# Fitting a nanobody to a DsrE family protein

How can a binder cover oily side chains without leaving the charges beside them buried and unpaired? This site on a DsrE family protein from Acidithiobacillus poses that problem, with tryptophan and leucines lying among glutamates and a lysine. All structures and binding effects here come from computation, with nothing measured in the laboratory.

Target: MHWTILIKSHPDAHGNPVLQGLRVAAAACADGVEISLFLAEEAALLALHTEALSERQRVHHDLMAEIQELGVAIHVIGFEWLQEAKGQTLRPGIQIASMKTLVRQMKLSDQVITL

Starting nanobody: QVQLVESGGGLVQAGGSLRLSCAASGNLGKVAIVGWYRQTPGSQRELVATILRSGGEFAGNTNYVDSVKGRFTISGDNAKNTVYLQMSSLKPEDTAVYYCNLIKLDLAGFSSTEYWGQGTQVTVSS

The two are predicted to dock like this:
Amino acid sequence: MHWTILIKSHPDAHGNPVLQGLRVAAAACADGVEISLFLAEEAALLALHTEALSERQRVHHDLMAEIQELGVAIHVIGFEWLQEAKGQTLRPGIQIASMKTLVRQMKLSDQVITL
Amino acid sequence: QVQLVESGGGLVQAGGSLRLSCAASGNLGKVAIVGWYRQTPGSQRELVATILRSGGEFAGNTNYVDSVKGRFTISGDNAKNTVYLQMSSLKPEDTAVYYCNLIKLDLAGFSSTEYWGQGTQVTVSS
Repeated sequence: MHWTILIKSHPDAHGNPVLQGLRVAAAACADGVEISLFLAEEAALLALHTEALSERQRVHHDLMAEIQELGVAIHVIGFEWLQEAKGQTLRPGIQIASMKTLVRQMKLSDQVITL
Repeated sequence: QVQLVESGGGLVQAGGSLRLSCAASGNLGKVAIVGWYRQTPGSQRELVATILRSGGEFAGNTNYVDSVKGRFTISGDNAKNTVYLQMSSLKPEDTAVYYCNLIKLDLAGFSSTEYWGQGTQVTVSS
């Protein structure tokens, strides 16, 4: 069973949809579901190589690291454009992906969750 | 439109310190990258340091060129929309015109608009 989880929300968005998406990924992975996790739009900010500044952002980064240790690939869409926007570097272990890759993964998935 | 006004440049002896300021005004957008570049005659502008501005705040996502790491610190004042470059342990090779740069980002639209200040001279004497 394979799920695609697409997170687009800003890390500081009301209701903390980033956290909810990461929690679903961790729980589903623990139940033996194969997860493809994609960060896009404002959630692409999570792919930046830097220290988290807020407690919320720290929790996000800790969960991302945990999910990566479980073998889940975390992808970012549009990071080449953000990287070209002056000196931004990719957080280790995150893979740059295209919209075409996202669509391919969605077609292969039993569930697609967008947050 | 965005306007950037630099200040704080000048002449300083090697080993000394300076703080550059960049006051930003206008519509800065939801997400911007603000930073400092420097240029010597005959060279292209070199990135020095950047800081991310998101949600109206300087988020502390900072980057530095290797040659200034540990000596320079970029920071922001949210209330004043001002970015600072604290330069310490200055060397003659830090002599340059320093430019403030702001890139206003539309992450969903994959587009950006770039703004530059007029520059401020930093001269480090040996």

Numbering runs sequentially along each chain, without an antibody scheme. Target residues are marked "target"; all others belong to the nanobody.

## CDR1 and CDR2

What does K30R + A59M do to the starting design?

Result: It ranks better and becomes the running best. R30 keeps the lysine's salt bridge to target E42. A59 grazes target L53, whereas M59 grazes target S54 and Q57. Elsewhere, N61 gains a hydrogen bond to the backbone of target H49, and E114 loses its salt bridge to target K86. Neither swap can be credited alone.

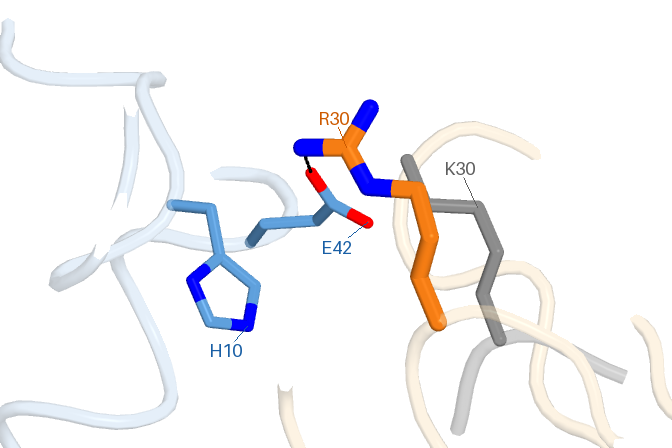
K30R is shown near target H10 and E42, with the old side chain gray, the new one orange and target residues blue. The close-ups each come from a single predicted structure, whose polar contacts are dashed; the text goes by what most predictions agree on, which may be fewer bonds.

## CDR3 along target W81 and K86

How does L105D + A108R fare?

Result: Computed binding falls sharply. In the running best, L105 lies against target W81 and K86, and A108 against target E41. The new design has no reliable pose, but burying aspartate beside tryptophan is plausibly costly.

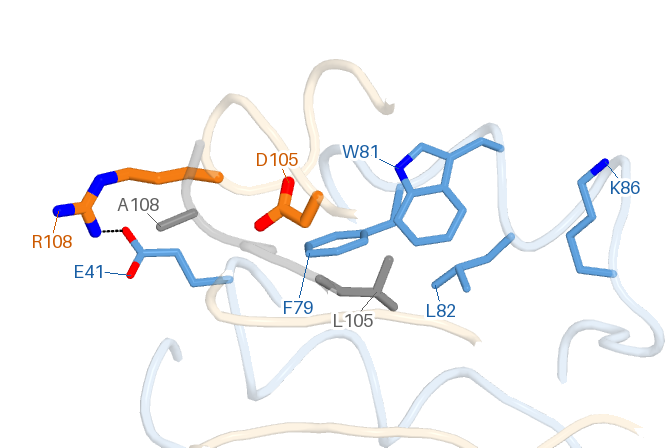
L105D + A108R is shown with target E41, F79, W81, L82 and K86.

What follows from S111D + S112I?

Result: This is a far poorer predicted binder. S111 only brushes target W81, while S112 hydrogen-bonds to target K86, which an isoleucine side chain cannot do. The new pose is too uncertain to reveal the cause.

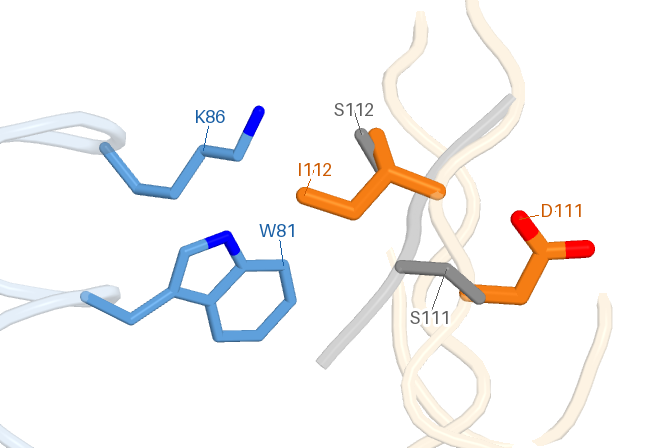
S111D + S112I is laid onto the earlier pose beside target W81 and K86.

How does I103N + L105Y compare?

Result: It ranks worse. N103 loses the isoleucine's packing against target K86. Y105 keeps target W81 but trades target K86 for packing and a hydrogen bond at target A85. The pose shifts, perhaps to fit the larger ring, and N61 loses its hydrogen bonds to target H49 and T50.

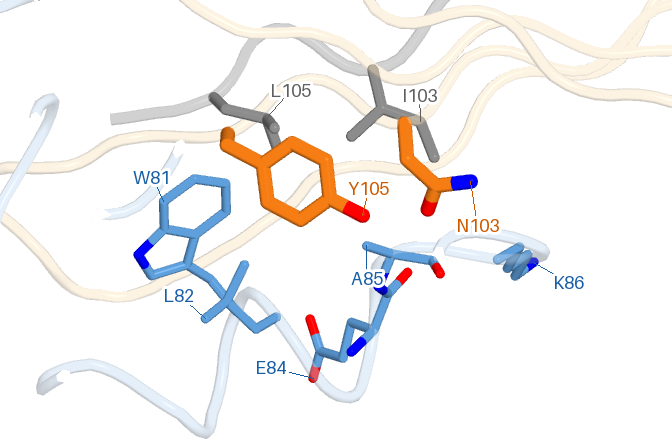
I103N + L105Y is shown with target W81, L82, E84, A85 and K86.

## The CDR3 tip, its flanks and CDR2

What happens with S54D + L107H?

Result: Computed binding goes down. D54 retains the hydrogen bond to target H10. L107 nestles among target E41, E42, L45, W81 and L82, but H107 only skims the glutamates in a shifted pose. Histidine may be too polar for this hollow.

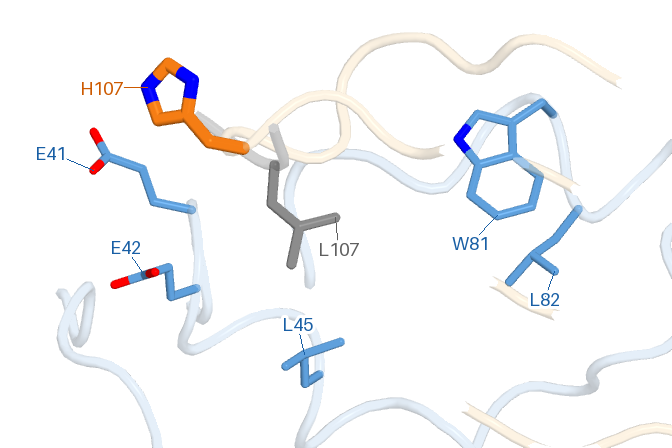
L107H is shown among target E41, E42, L45, W81 and L82.

What is the effect of I103K + F110G?

Result: The pair is predicted to be severely damaging, and no dependable pose emerges. Glycine removes the ring that covers target G78 and W81, while lysine puts a like charge where I103 meets target K86. Either could contribute.

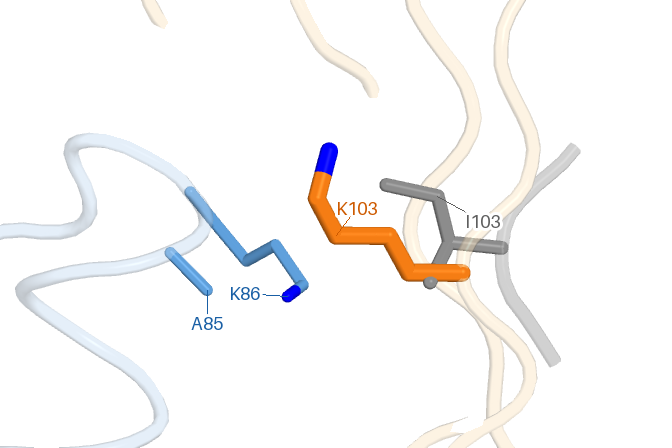
I103K is shown beside target A85 and K86.

Where does A108S + S112F rank?

Result: It ranks worse than the running best. Alanine's packing against target E41 fades to a light touch, and F112 exchanges the hydrogen bond to target K86 for contact with target W81. L107 also loses target E42 and L82, suggesting that the loop is seated less well.

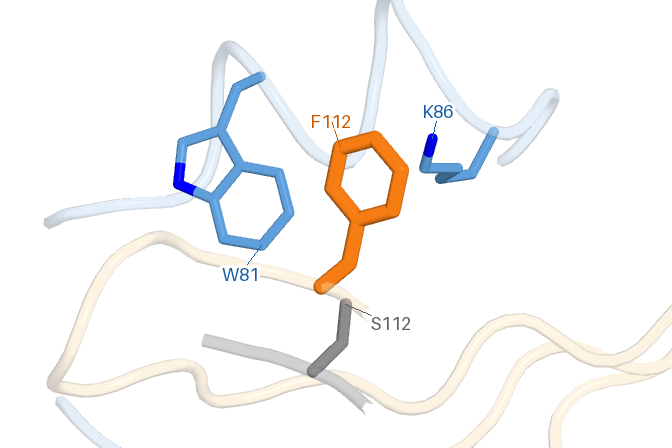
S112F is shown with target W81 and K86.

What does L107M + S112G do?

Result: The swaps are predicted to be tolerated, ranking about the same, and are not kept. M107 holds target E41, E42 and L45 but loses target W81 and L82. G112 gives up the hydrogen bond to target K86. As the pose shifts, E114 regains its salt bridge to that lysine, which may compensate.

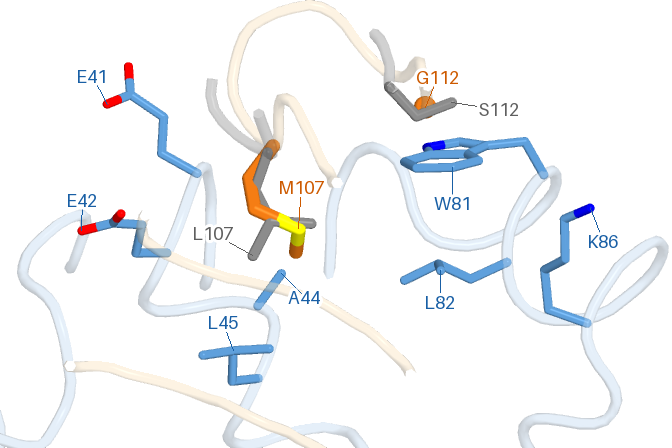
L107M + S112G is shown with target E41, E42, L45, W81, L82 and K86.

How does L52Q + F110L fare?

Result: A much weaker binder is expected. Beforehand, L52 lightly touches target L45 and L48, and F110 rests on target G78 and W81. Glutamine may suit those leucines poorly, though there is no trustworthy pose to confirm it.

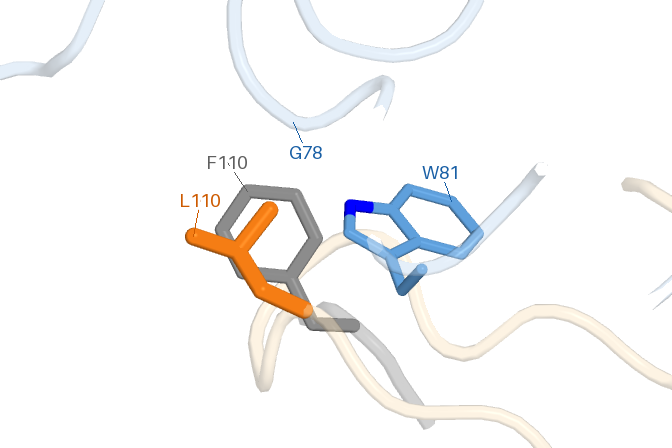
F110L is shown beside target G78 and W81.

What comes of M59A + L105F?

Result: The design is a poorer predicted binder. It shortens M59, which only grazes the target, and puts a ring where L105 meets target W81 and K86. The pose is uncertain, but crowding at 105 would also fit the earlier tyrosine design.

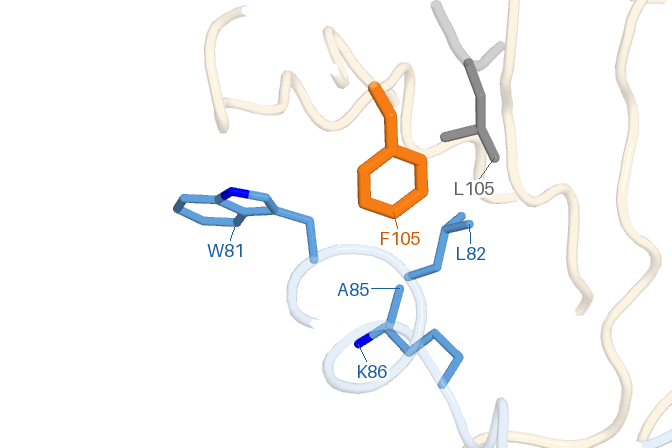
L105F is shown with target W81, L82, A85 and K86.

## Around target E41 and E42

What happens with I103A + A108R?

Result: Computed binding rises sharply, making this the running best. R108 keeps alanine's packing against target E41 and adds a salt bridge, while A103 retains only slight contact with target K86. Elsewhere, E57 pairs with target R56, and T50 hydrogen-bonds to target Q88.

Charge pairing is a plausible reason, although neither swap is isolated. A108R also appears in the low-ranking L105D design, which now points to the aspartate as the likelier problem there.

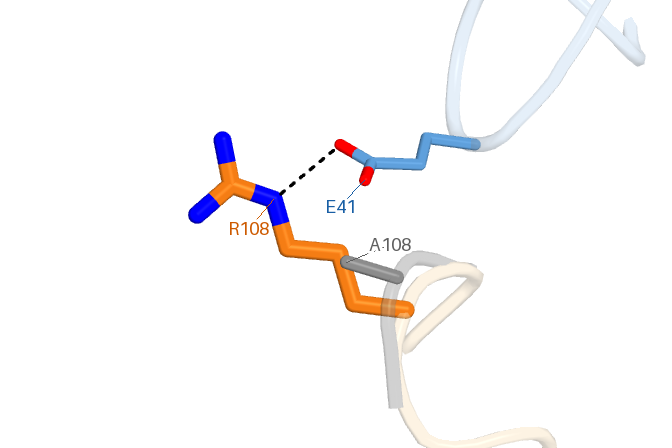
A108R is shown beside target E41.

How does R30T + F110L compare?

Result: Computed binding is essentially unchanged, and the running best stays. T30 loses the salt bridge to target E42, so that bridge appears dispensable here. L110 loses target G78 but keeps both packing and a backbone hydrogen bond with target W81. This tolerance casts suspicion on L52Q in the earlier pairing, though the background differs.

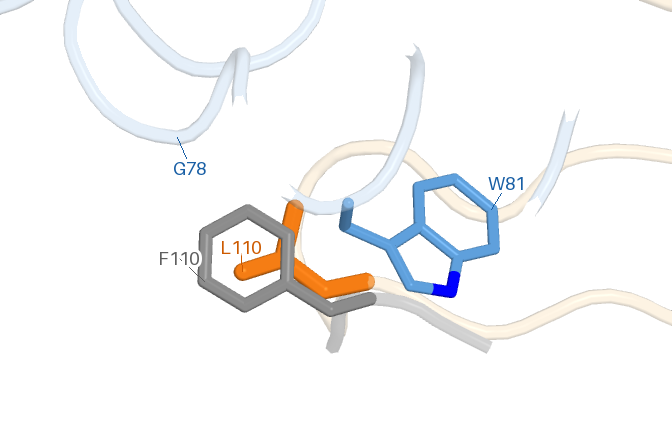
F110L is shown with target G78 and W81.

What is the effect of L107K + E114Q?

Result: It ranks far worse and cannot be placed with confidence. Lysine brings a charge to where L107 meets target L45, W81 and L82, probably a cost despite the nearby glutamates. Glutamine removes the charge that E114 pairs with target K86.

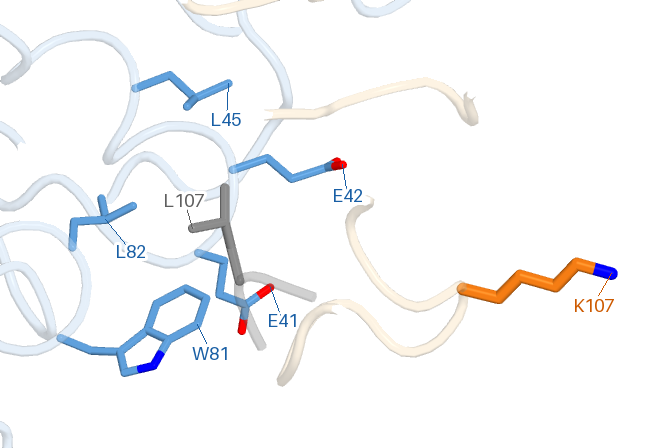
L107K is laid onto the earlier pose among target E41, E42, L45, W81 and L82.

## CDR2 and CDR3, on and off the contact face

What does R53Y + K104L do?

Result: It is a better predicted binder and becomes the running best. Neither position touches the target steadily before or after, and N61 loses its packing against target L48. The contacts do not explain the gain.

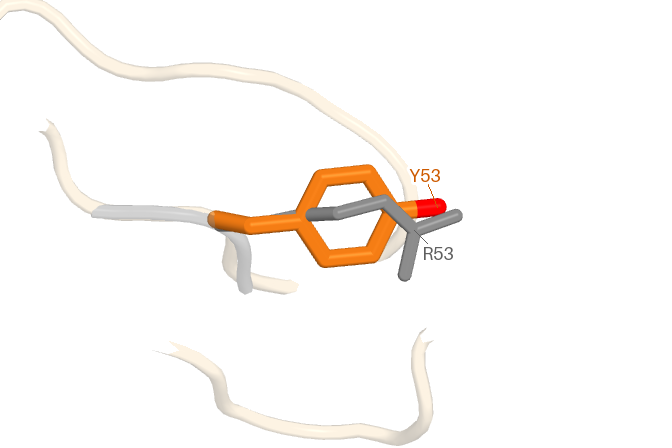
R53Y is shown with no target residue close enough to draw.

How does L107F + F110M fare?

Result: A weaker binder is expected, so the swaps are dropped. F107 keeps leucine's partners and adds target A44. M110 still lies against target W81 but loses the backbone hydrogen bond to it, along with contact with target G78. R108 also stops packing against target E41. These losses may outweigh the ring's extra reach.

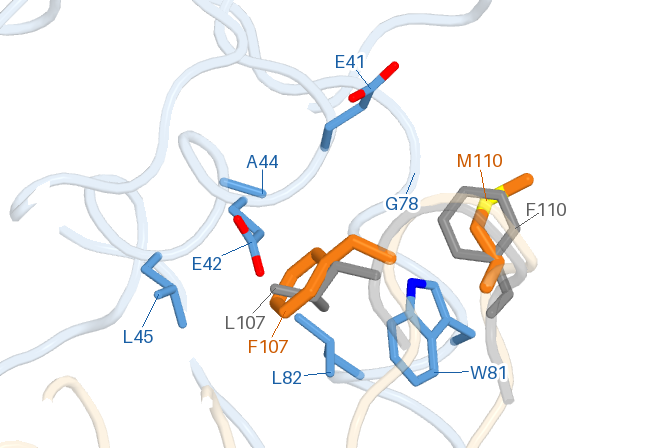
L107F + F110M is shown with target E41, E42, A44, L45, G78, W81 and L82.

## The whole interface

The overall best design carries K30R + R53Y + A59M + I103A + K104L + A108R. It ranks far better than the start, and its interface is predicted with confidence.

Final nanobody: QVQLVESGGGLVQAGGSLRLSCAASGNLGRVAIVGWYRQTPGSQRELVATILYSGGEFMGNTNYVDSVKGRFTISGDNAKNTVYLQMSSLKPEDTAVYYCNLALLDLRGFSSTEYWGQGTQVTVSS

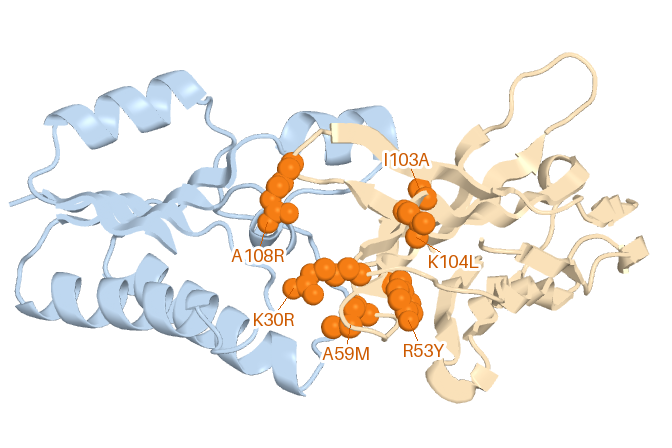
The final complex shows the target in pale blue and the nanobody in pale orange, with side chains that differ from the start as orange spheres.

The predictions favor a nonpolar CDR3 core around target W81: leucine at 105, leucine or methionine at 107, and phenylalanine or leucine at 110. Beside it they favor complementary charges, with R108 at target E41 (together with a small A103) and E114 at target K86. R30 pairs with target E42 but seems replaceable. Further out, L52 covers target L48, while T50, S54, N61 and N63 supply hydrogen bonds.

Because every swap comes paired, the cautions are inferences. The predictions disfavor charged or aromatic side chains at 105 and 107, bulk at 112, lysine at 103, glycine at 110 and glutamine at 52.